# A nanobody against a DUF192 protein, swap by swap

We start with a nanobody of 119 residues, lying against the loops and a short stretch of strand of a DUF192 domain-containing protein from the Microgenomates group.

The starting design: QLQLVETGGGLVKPGGSLRLSCVVSGFTVSDYLMAWVRQAPGKELEWVSSIYPSEGLTYYEDSVKGRFTISTDNAKNTLYLQMSSLKPEDTAVYYCARDSDSEEYEDYWGQGTQVTVSS

The target, possibly one domain of a larger protein: MVGVAFKKNITPVYFETRWGLHTFFVRKPIDVVICDDNFIVRKIMRNLKPWKVLFWDPRYKKVLELPLNYKKYSKVKIGDRIQF

Folding the sequences together gives this model.
């Protein structure tokens, strides 16, 4: 389980985990996009508040953490191929 | 009202076994990705196991493979975690959780059940 903690929160953060994430110690809500190995979007969570736990199908490990409504990714949908 | 209630925790010696249960109401367990998540004292939450009953898929964190088995009883709307060969490092509060299947987050987890493994 990867913790999302004190960061600038003005740029996307990419990391890989299958084990979920938590927003303990995060000060602001975030958006999260999770992709498969081919960079196809498989899960989207928007406005994920502090003090939450998110998990997903462990087949997917590509995780993009975003500031709220980050313009490059604000309209992505399940099934889209994206680039980081 | 959605409810997930974990039971079956307790004190057990190393090498022992326990079966955790999660009784679910308000939704059908077999329709969702379900998980067990644990938190040891002073540590971050750790995903343990997931089951996708409609797809027939199960997943395990590496340290529990071969020792833990996740399953469901759909007639009882209940998720299980059969734990065997328990080790002190398995000591934690264990939570039953459901995936949020939309873009809006929902809290789908229970109050937890304590598992303590000590000699």
């Amino acid at each position: 389980m990867v913790g999302v903690a004190f960061k600038k929160n003005i740029t996307p953060v990419y990391f890989e985990t299958r084990w979920g994430l938590h927003t303990f110690f995060v000060r602001k809500p975030i958006d999260v996009v999770i992709c498969d190995d081919n960079f196809i979007v498989r899960k989207i969570m928007r406005n994920l508040k502090p003090w939450k736990v998110l998990f997903w199908d462990p087949r997917y490990k590509k995780v993009l953490e975003l500031p709220l409504n980050y313009k490059k990714y604000s309209k992505v949908k399940i099934g889209d191929r994206i680039q980081f | 009202q959605l409810q997930l209630v974990e039971t079956g925790g307790g004190l057990v010696k190393p090498g022992g076994s326990l079966r955790l249960s999660c009784v679910v109401s308000g939704f059908t367990v077999s329709d969702y990705l379900m998980a067990w998540v644990r938190q040891a004292p002073g540590k971050e939450l750790e995903w343990v196991s997931s089951i996708y009953p409609s797809e027939g898929l199960t997943y395990y964190e590496d340290s529990v493979k071969g020792r833990f088995t996740i399953s469901t009883d759909n007639a009882k709307n209940t998720l299980y975690l059969q734990m065997s060969s328990l080790k002190p490092e398995d000591t934690a509060v264990y939570y039953c959780a459901r995936d949020s299947d939309s873009e809006e987050y929902e809290d789908y987890w229970g109050q937890g059940t304590q598992v303590t493994v000590s000699s």

Nobody has measured binding here; every structure and outcome is a computer prediction. Numbering runs sequentially along each chain and follows no antibody scheme.

Let's see how the nanobody sits. Its L33, A35 and A97 gather around the target's F55. Its CDR3 reaches along a basic stretch, where D99, E103 and D107 form salt bridges with target K43, R46 and K52, respectively. In CDR2, Y59 meets the target loop from D57 to R59. The framework joins in too, with L45 against target F24 and V53, and W47 against target W19 and P58.

## Around the binding loops

Our first trial is S100M, in CDR3, and with this swap affinity for the target will probably decrease. S100 has a backbone hydrogen bond to target K43, whereas the methionine variant cannot be placed reliably. Methionine keeps the same backbone atoms, so we might suspect that its longer side chain disturbs the loop.

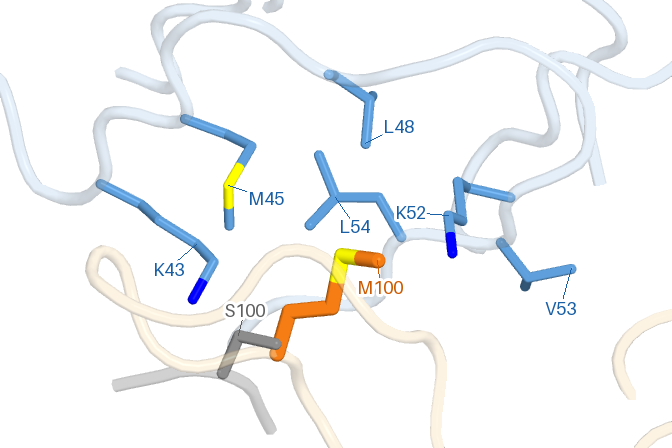
S100M near target K43, M45 and L54, with the old side chain gray, the new one orange and target residues blue. In every panel, a dashed line is a polar contact in that particular model; a bond that most other predictions lack is treated as absent in the text.

In silico, L33N, in CDR1, should lower affinity. The leucine rests against target F55, W56 and D57; with asparagine, the binder's position becomes uncertain. The two side chains are similar in size, but a polar amide is plausibly a poorer partner for aromatic rings.

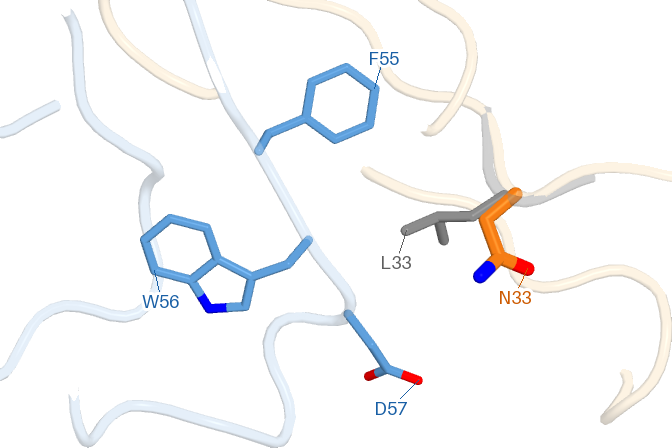
L33N, laid onto the earlier design's pose, beside target F55, W56 and D57.

Under Y59R, in CDR2, predicted binding is impaired. The tyrosine hydrogen-bonds to target D57 and R59 and lies against P58 and R59. We get no dependable arrangement for arginine, though giving up a ring and bringing positive charge near the target's R59 could both count against it.

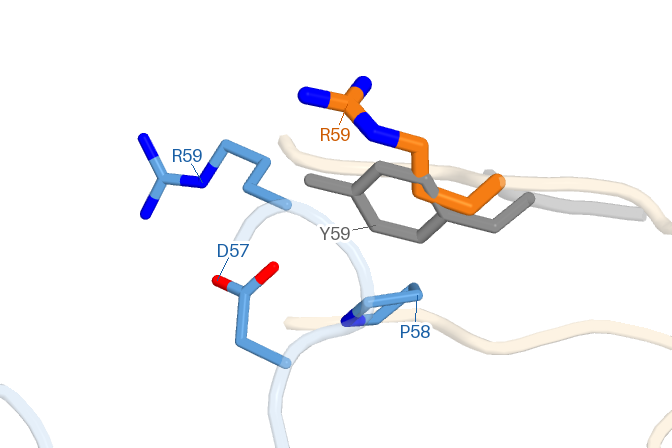
Y59R with target D57, P58 and R59.

Back in CDR3, the complex bearing E103H is likely looser than with the running best. The glutamate touches target I44 and holds R46 through both a backbone hydrogen bond and a salt bridge. Histidine's contacts are unresolved, but being mostly neutral, it presumably cannot replace that charge pairing.

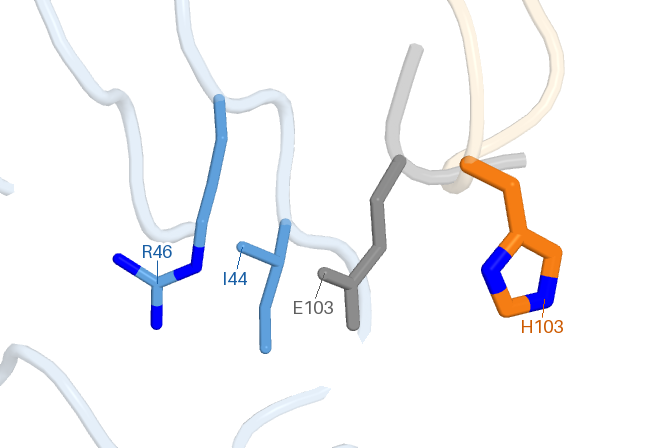
E103H alongside target I44 and R46.

Now take L57M, in CDR2. The predicted hold on the target is neither tighter nor looser. Leucine only grazes target R59, and so does methionine, so there seems little to choose between them. We keep the leucine.

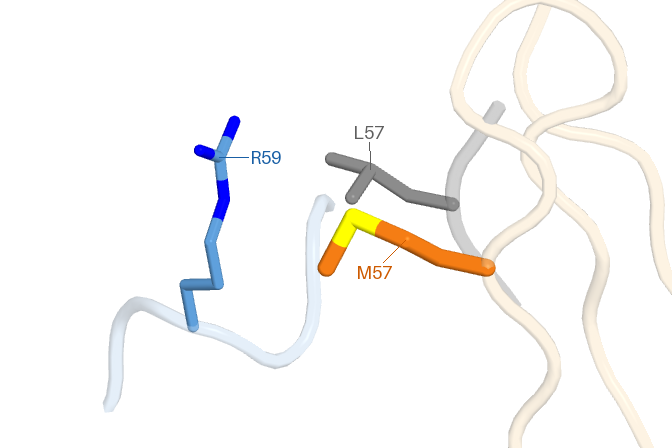
L57M next to target R59.

## The hydrophobic surface around target V53 and F55

With Y105V, in CDR3, affinity will probably fall. The tyrosine nestles among target M45, L48, K52, V53 and L54, and hydrogen-bonds to the backbone of V53. Valine yields no trustworthy picture of the complex. It is hydrophobic, but probably too short to span this patch.

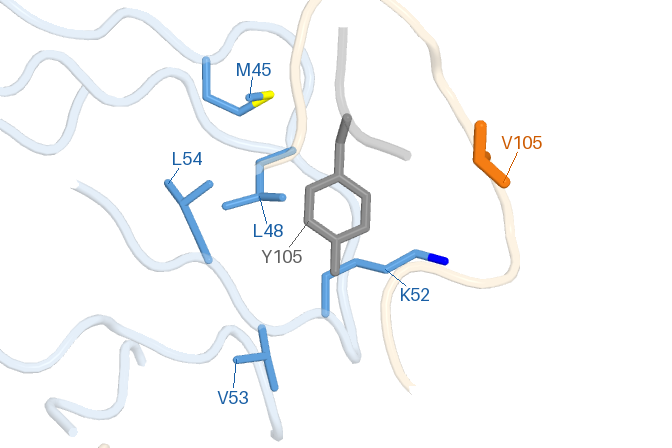
Y105V, laid onto the earlier design's pose, among target M45, L48, K52, V53 and L54.

At the same position, Y105D should lower affinity in silico. Again the tyrosine's contacts give way to an uncertain placement. You might expect an acid to suit target K52, but the rest of the patch is nonpolar. Together, these trials suggest that the position needs the ring's reach and surface.

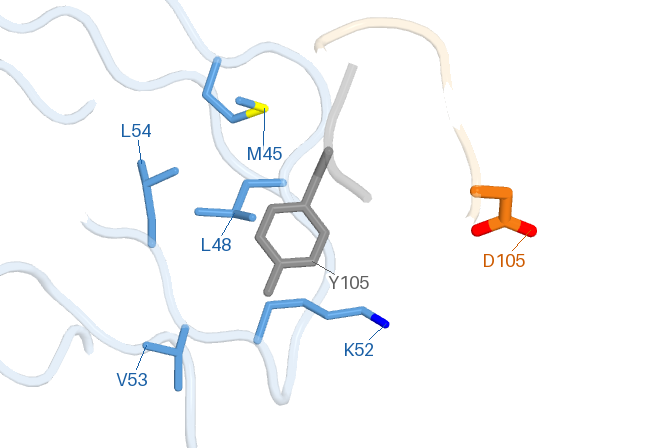
Y105D, overlaid on the earlier design's pose, with target M45, L48 and K52 to L54.

Under A97S, at the base of CDR3, modelled binding is preserved. Alanine and serine both touch target F55, so a small side chain seems to do, with or without a hydroxyl. The starting design remains the running best.

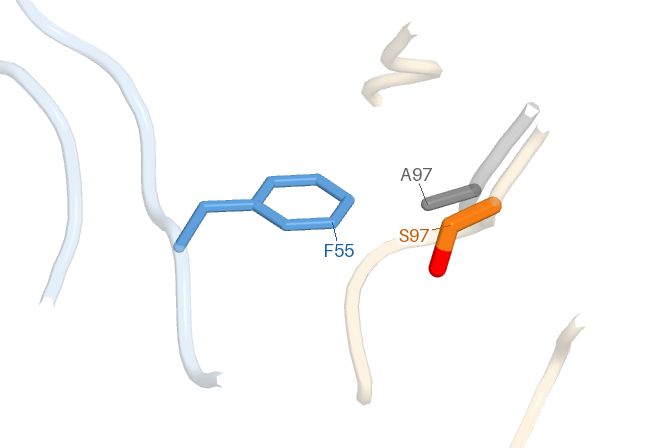
A97S beside target F55.

The complex bearing S50Y, in CDR2, is likely far tighter than with the running best. Serine hardly reaches target P58, while tyrosine lies against W19, F55 and P58. Aromatic rings pair well with each other and with proline, so the tyrosine probably fills an underused hydrophobic space. Elsewhere, binder E55 gains a salt bridge to target R59, binder Y59 meets target W19, and binder E44 loses touch with target H22. We carry S50Y forward.

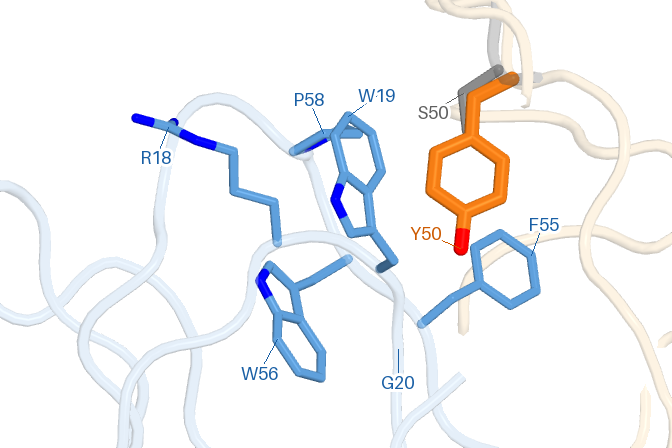
S50Y among target residues including W19, F55 and P58.

On that new running best, the swap is L33I. The predicted hold is far looser. Leucine contacts target F55 and W56 here, and the isoleucine variant has no well-defined placement. Isoleucine branches closer to the backbone, which may be awkward in this particular design, but the contacts don't explain so large an effect.

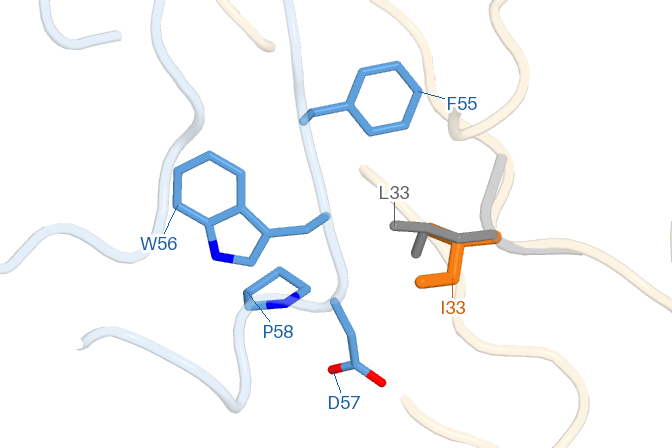
L33I, laid onto the earlier design's pose, near target F55 to P58.

## CDR3 and the target's lysines

With D99V, affinity will probably drop sharply. The aspartate forms a salt bridge with target K43; with valine, we cannot say where the binder sits. A branched, nonpolar side chain offers the lysine no charge, and it may also change how CDR3 folds.

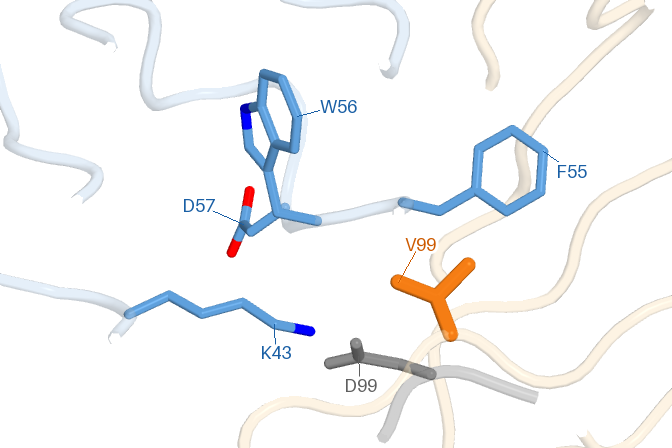
D99V with target K43, F55, W56 and D57.

By computation, D107P should lower affinity greatly. The aspartate pairs with target K52, and no reliable complex emerges with proline. Proline removes the charge and also restricts the backbone, and this trial cannot tell those effects apart.

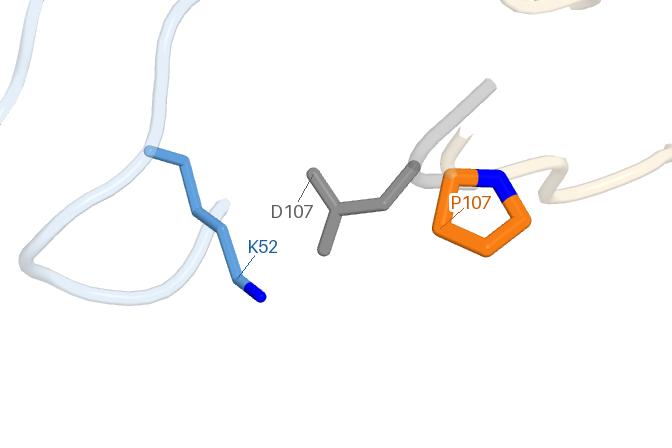
D107P, overlaid on the earlier design's pose, beside target K52.

Under D99T, predicted binding is severely impaired. Threonine touches target F55 in place of the aspartate's salt bridge to K43, and binder D107 loses its bridge to target K52 as well. That second loss suggests that position 99 helps organize the rest of CDR3.

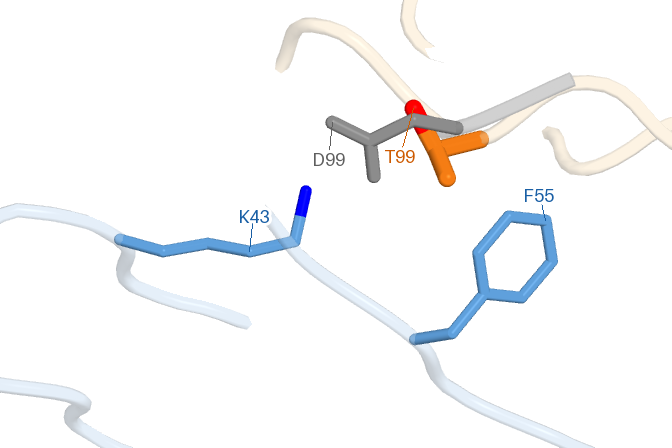
D99T with target K43 and F55.

## Facing the target loop from F55 to R59

In CDR2, Y52L gives a complex that is likely tighter than with the running best. The tyrosine leans on target D57, while leucine only brushes D57 and R59. Less contact doesn't explain a gain, although a smaller residue might let its neighbors settle. We keep it, and the running best is now S50Y/Y52L.

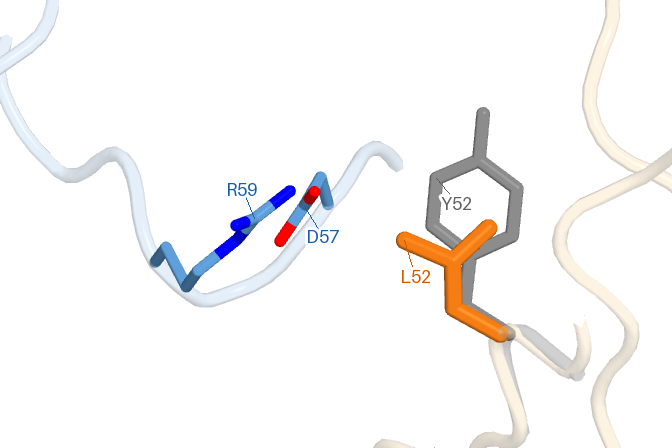
Y52L near target D57 and R59.

Next is Y50S, which restores the original serine. The modelled hold is far looser. In the running best, the tyrosine contacts target W19, F55 and P58 and also hydrogen-bonds to the backbone of W19. Serine leaves just a glancing contact with P58. So the tyrosine's predicted benefit holds with either residue at binder position 52.

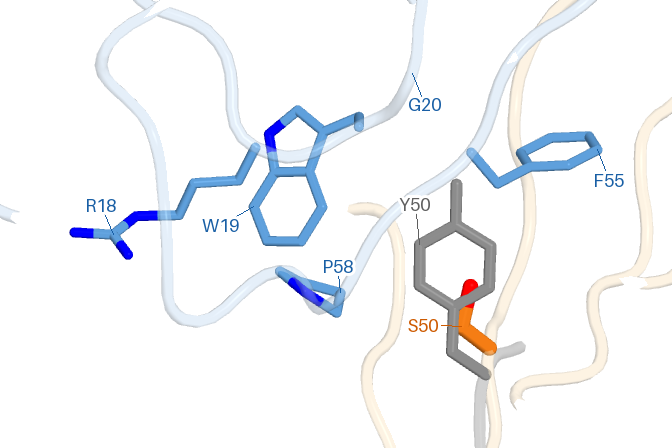
Y50S among target residues including W19, F55 and P58.

With D99Y, in CDR3, affinity will probably decrease a great deal. The aspartate's pairing with target K43 gives way to a complex too uncertain to interpret. Nonpolar, small polar and aromatic replacements have all fared badly, which points to a need for aspartate's charge, its shape, or both.

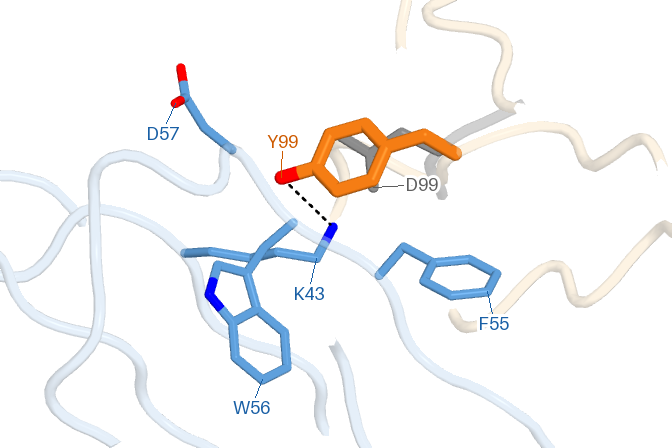
D99Y near target K43 and F55 to D57.

We return to L33I, now on S50Y/Y52L, and in silico it should leave affinity about the same. Isoleucine keeps leucine's contacts with target F55 and W56 and adds D57. Binder L52 also comes against target D57, while binder D99 trades its salt bridge with target K43 for contact with F55. That bridge alone, then, may not explain why D99 matters.

Notice that this same swap was very costly when the binder had Y52. Perhaps the smaller L52 leaves room to adjust. With no clear gain, we keep L33.

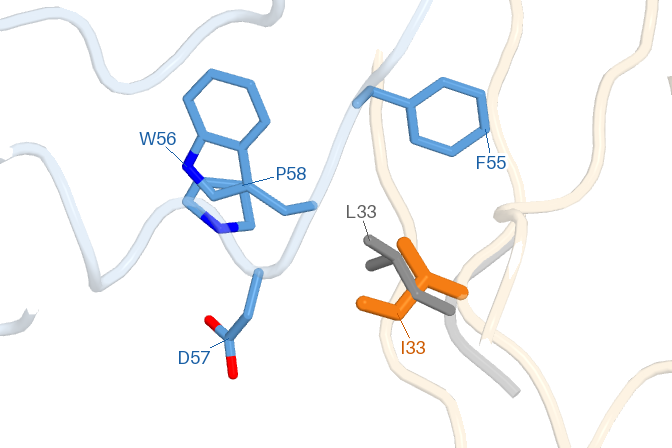
L33I beside target F55, W56, D57 and P58.

Under L33F, computed binding is greatly impaired. Phenylalanine contacts target D57 and P58, where leucine met F55 and W56. Over in CDR3, E103 loses its contact with target I44, along with its backbone hydrogen bond and salt bridge to R46. The ring seems too bulky here, and may shift the binder enough to undo contacts farther away.

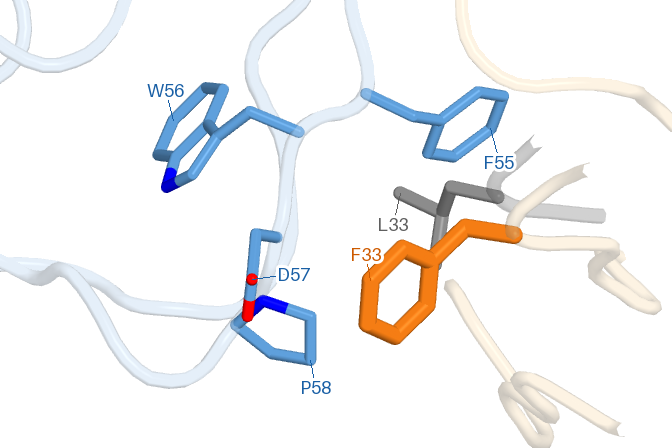
L33F beside target F55, W56, D57 and P58.

## The interface as a whole

The best design overall is S50Y/Y52L. It is predicted to bind far better than the start, with moderate confidence in the modelled interface.

Its sequence: QLQLVETGGGLVKPGGSLRLSCVVSGFTVSDYLMAWVRQAPGKELEWVSYILPSEGLTYYEDSVKGRFTISTDNAKNTLYLQMSSLKPEDTAVYYCARDSDSEEYEDYWGQGTQVTVSS

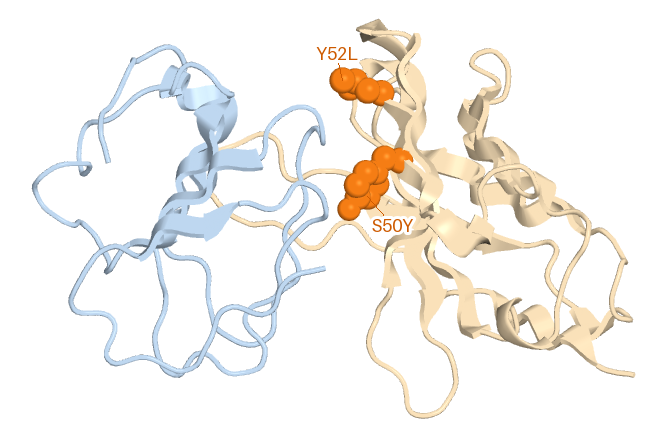
The whole final complex, with the target pale blue, the binder pale orange and the side chains changed by S50Y/Y52L as orange spheres.

So what does this target want? The predictions favor well-fitted hydrophobic cover for its W19, F55 and P58. On the binder, that means tyrosine at 50, supported by W47 and Y59, leucine at 33, and a small residue such as alanine or serine at 97. At binder position 52 they prefer leucine to tyrosine, while at 57 leucine and methionine do about equally well.

In CDR3, they favor tyrosine at 105 for the nonpolar patch around target V53, serine at 100, and the acids D99, E103 and D107 facing target K43, R46 and K52.

They argue against removing those acids, shrinking the binder's Y50 or Y105, and putting arginine at 59 or methionine at 100. At binder position 33, they disfavor both polar asparagine and bulky phenylalanine, and tolerate isoleucine only alongside L52, so judge a swap there together with the residues around it.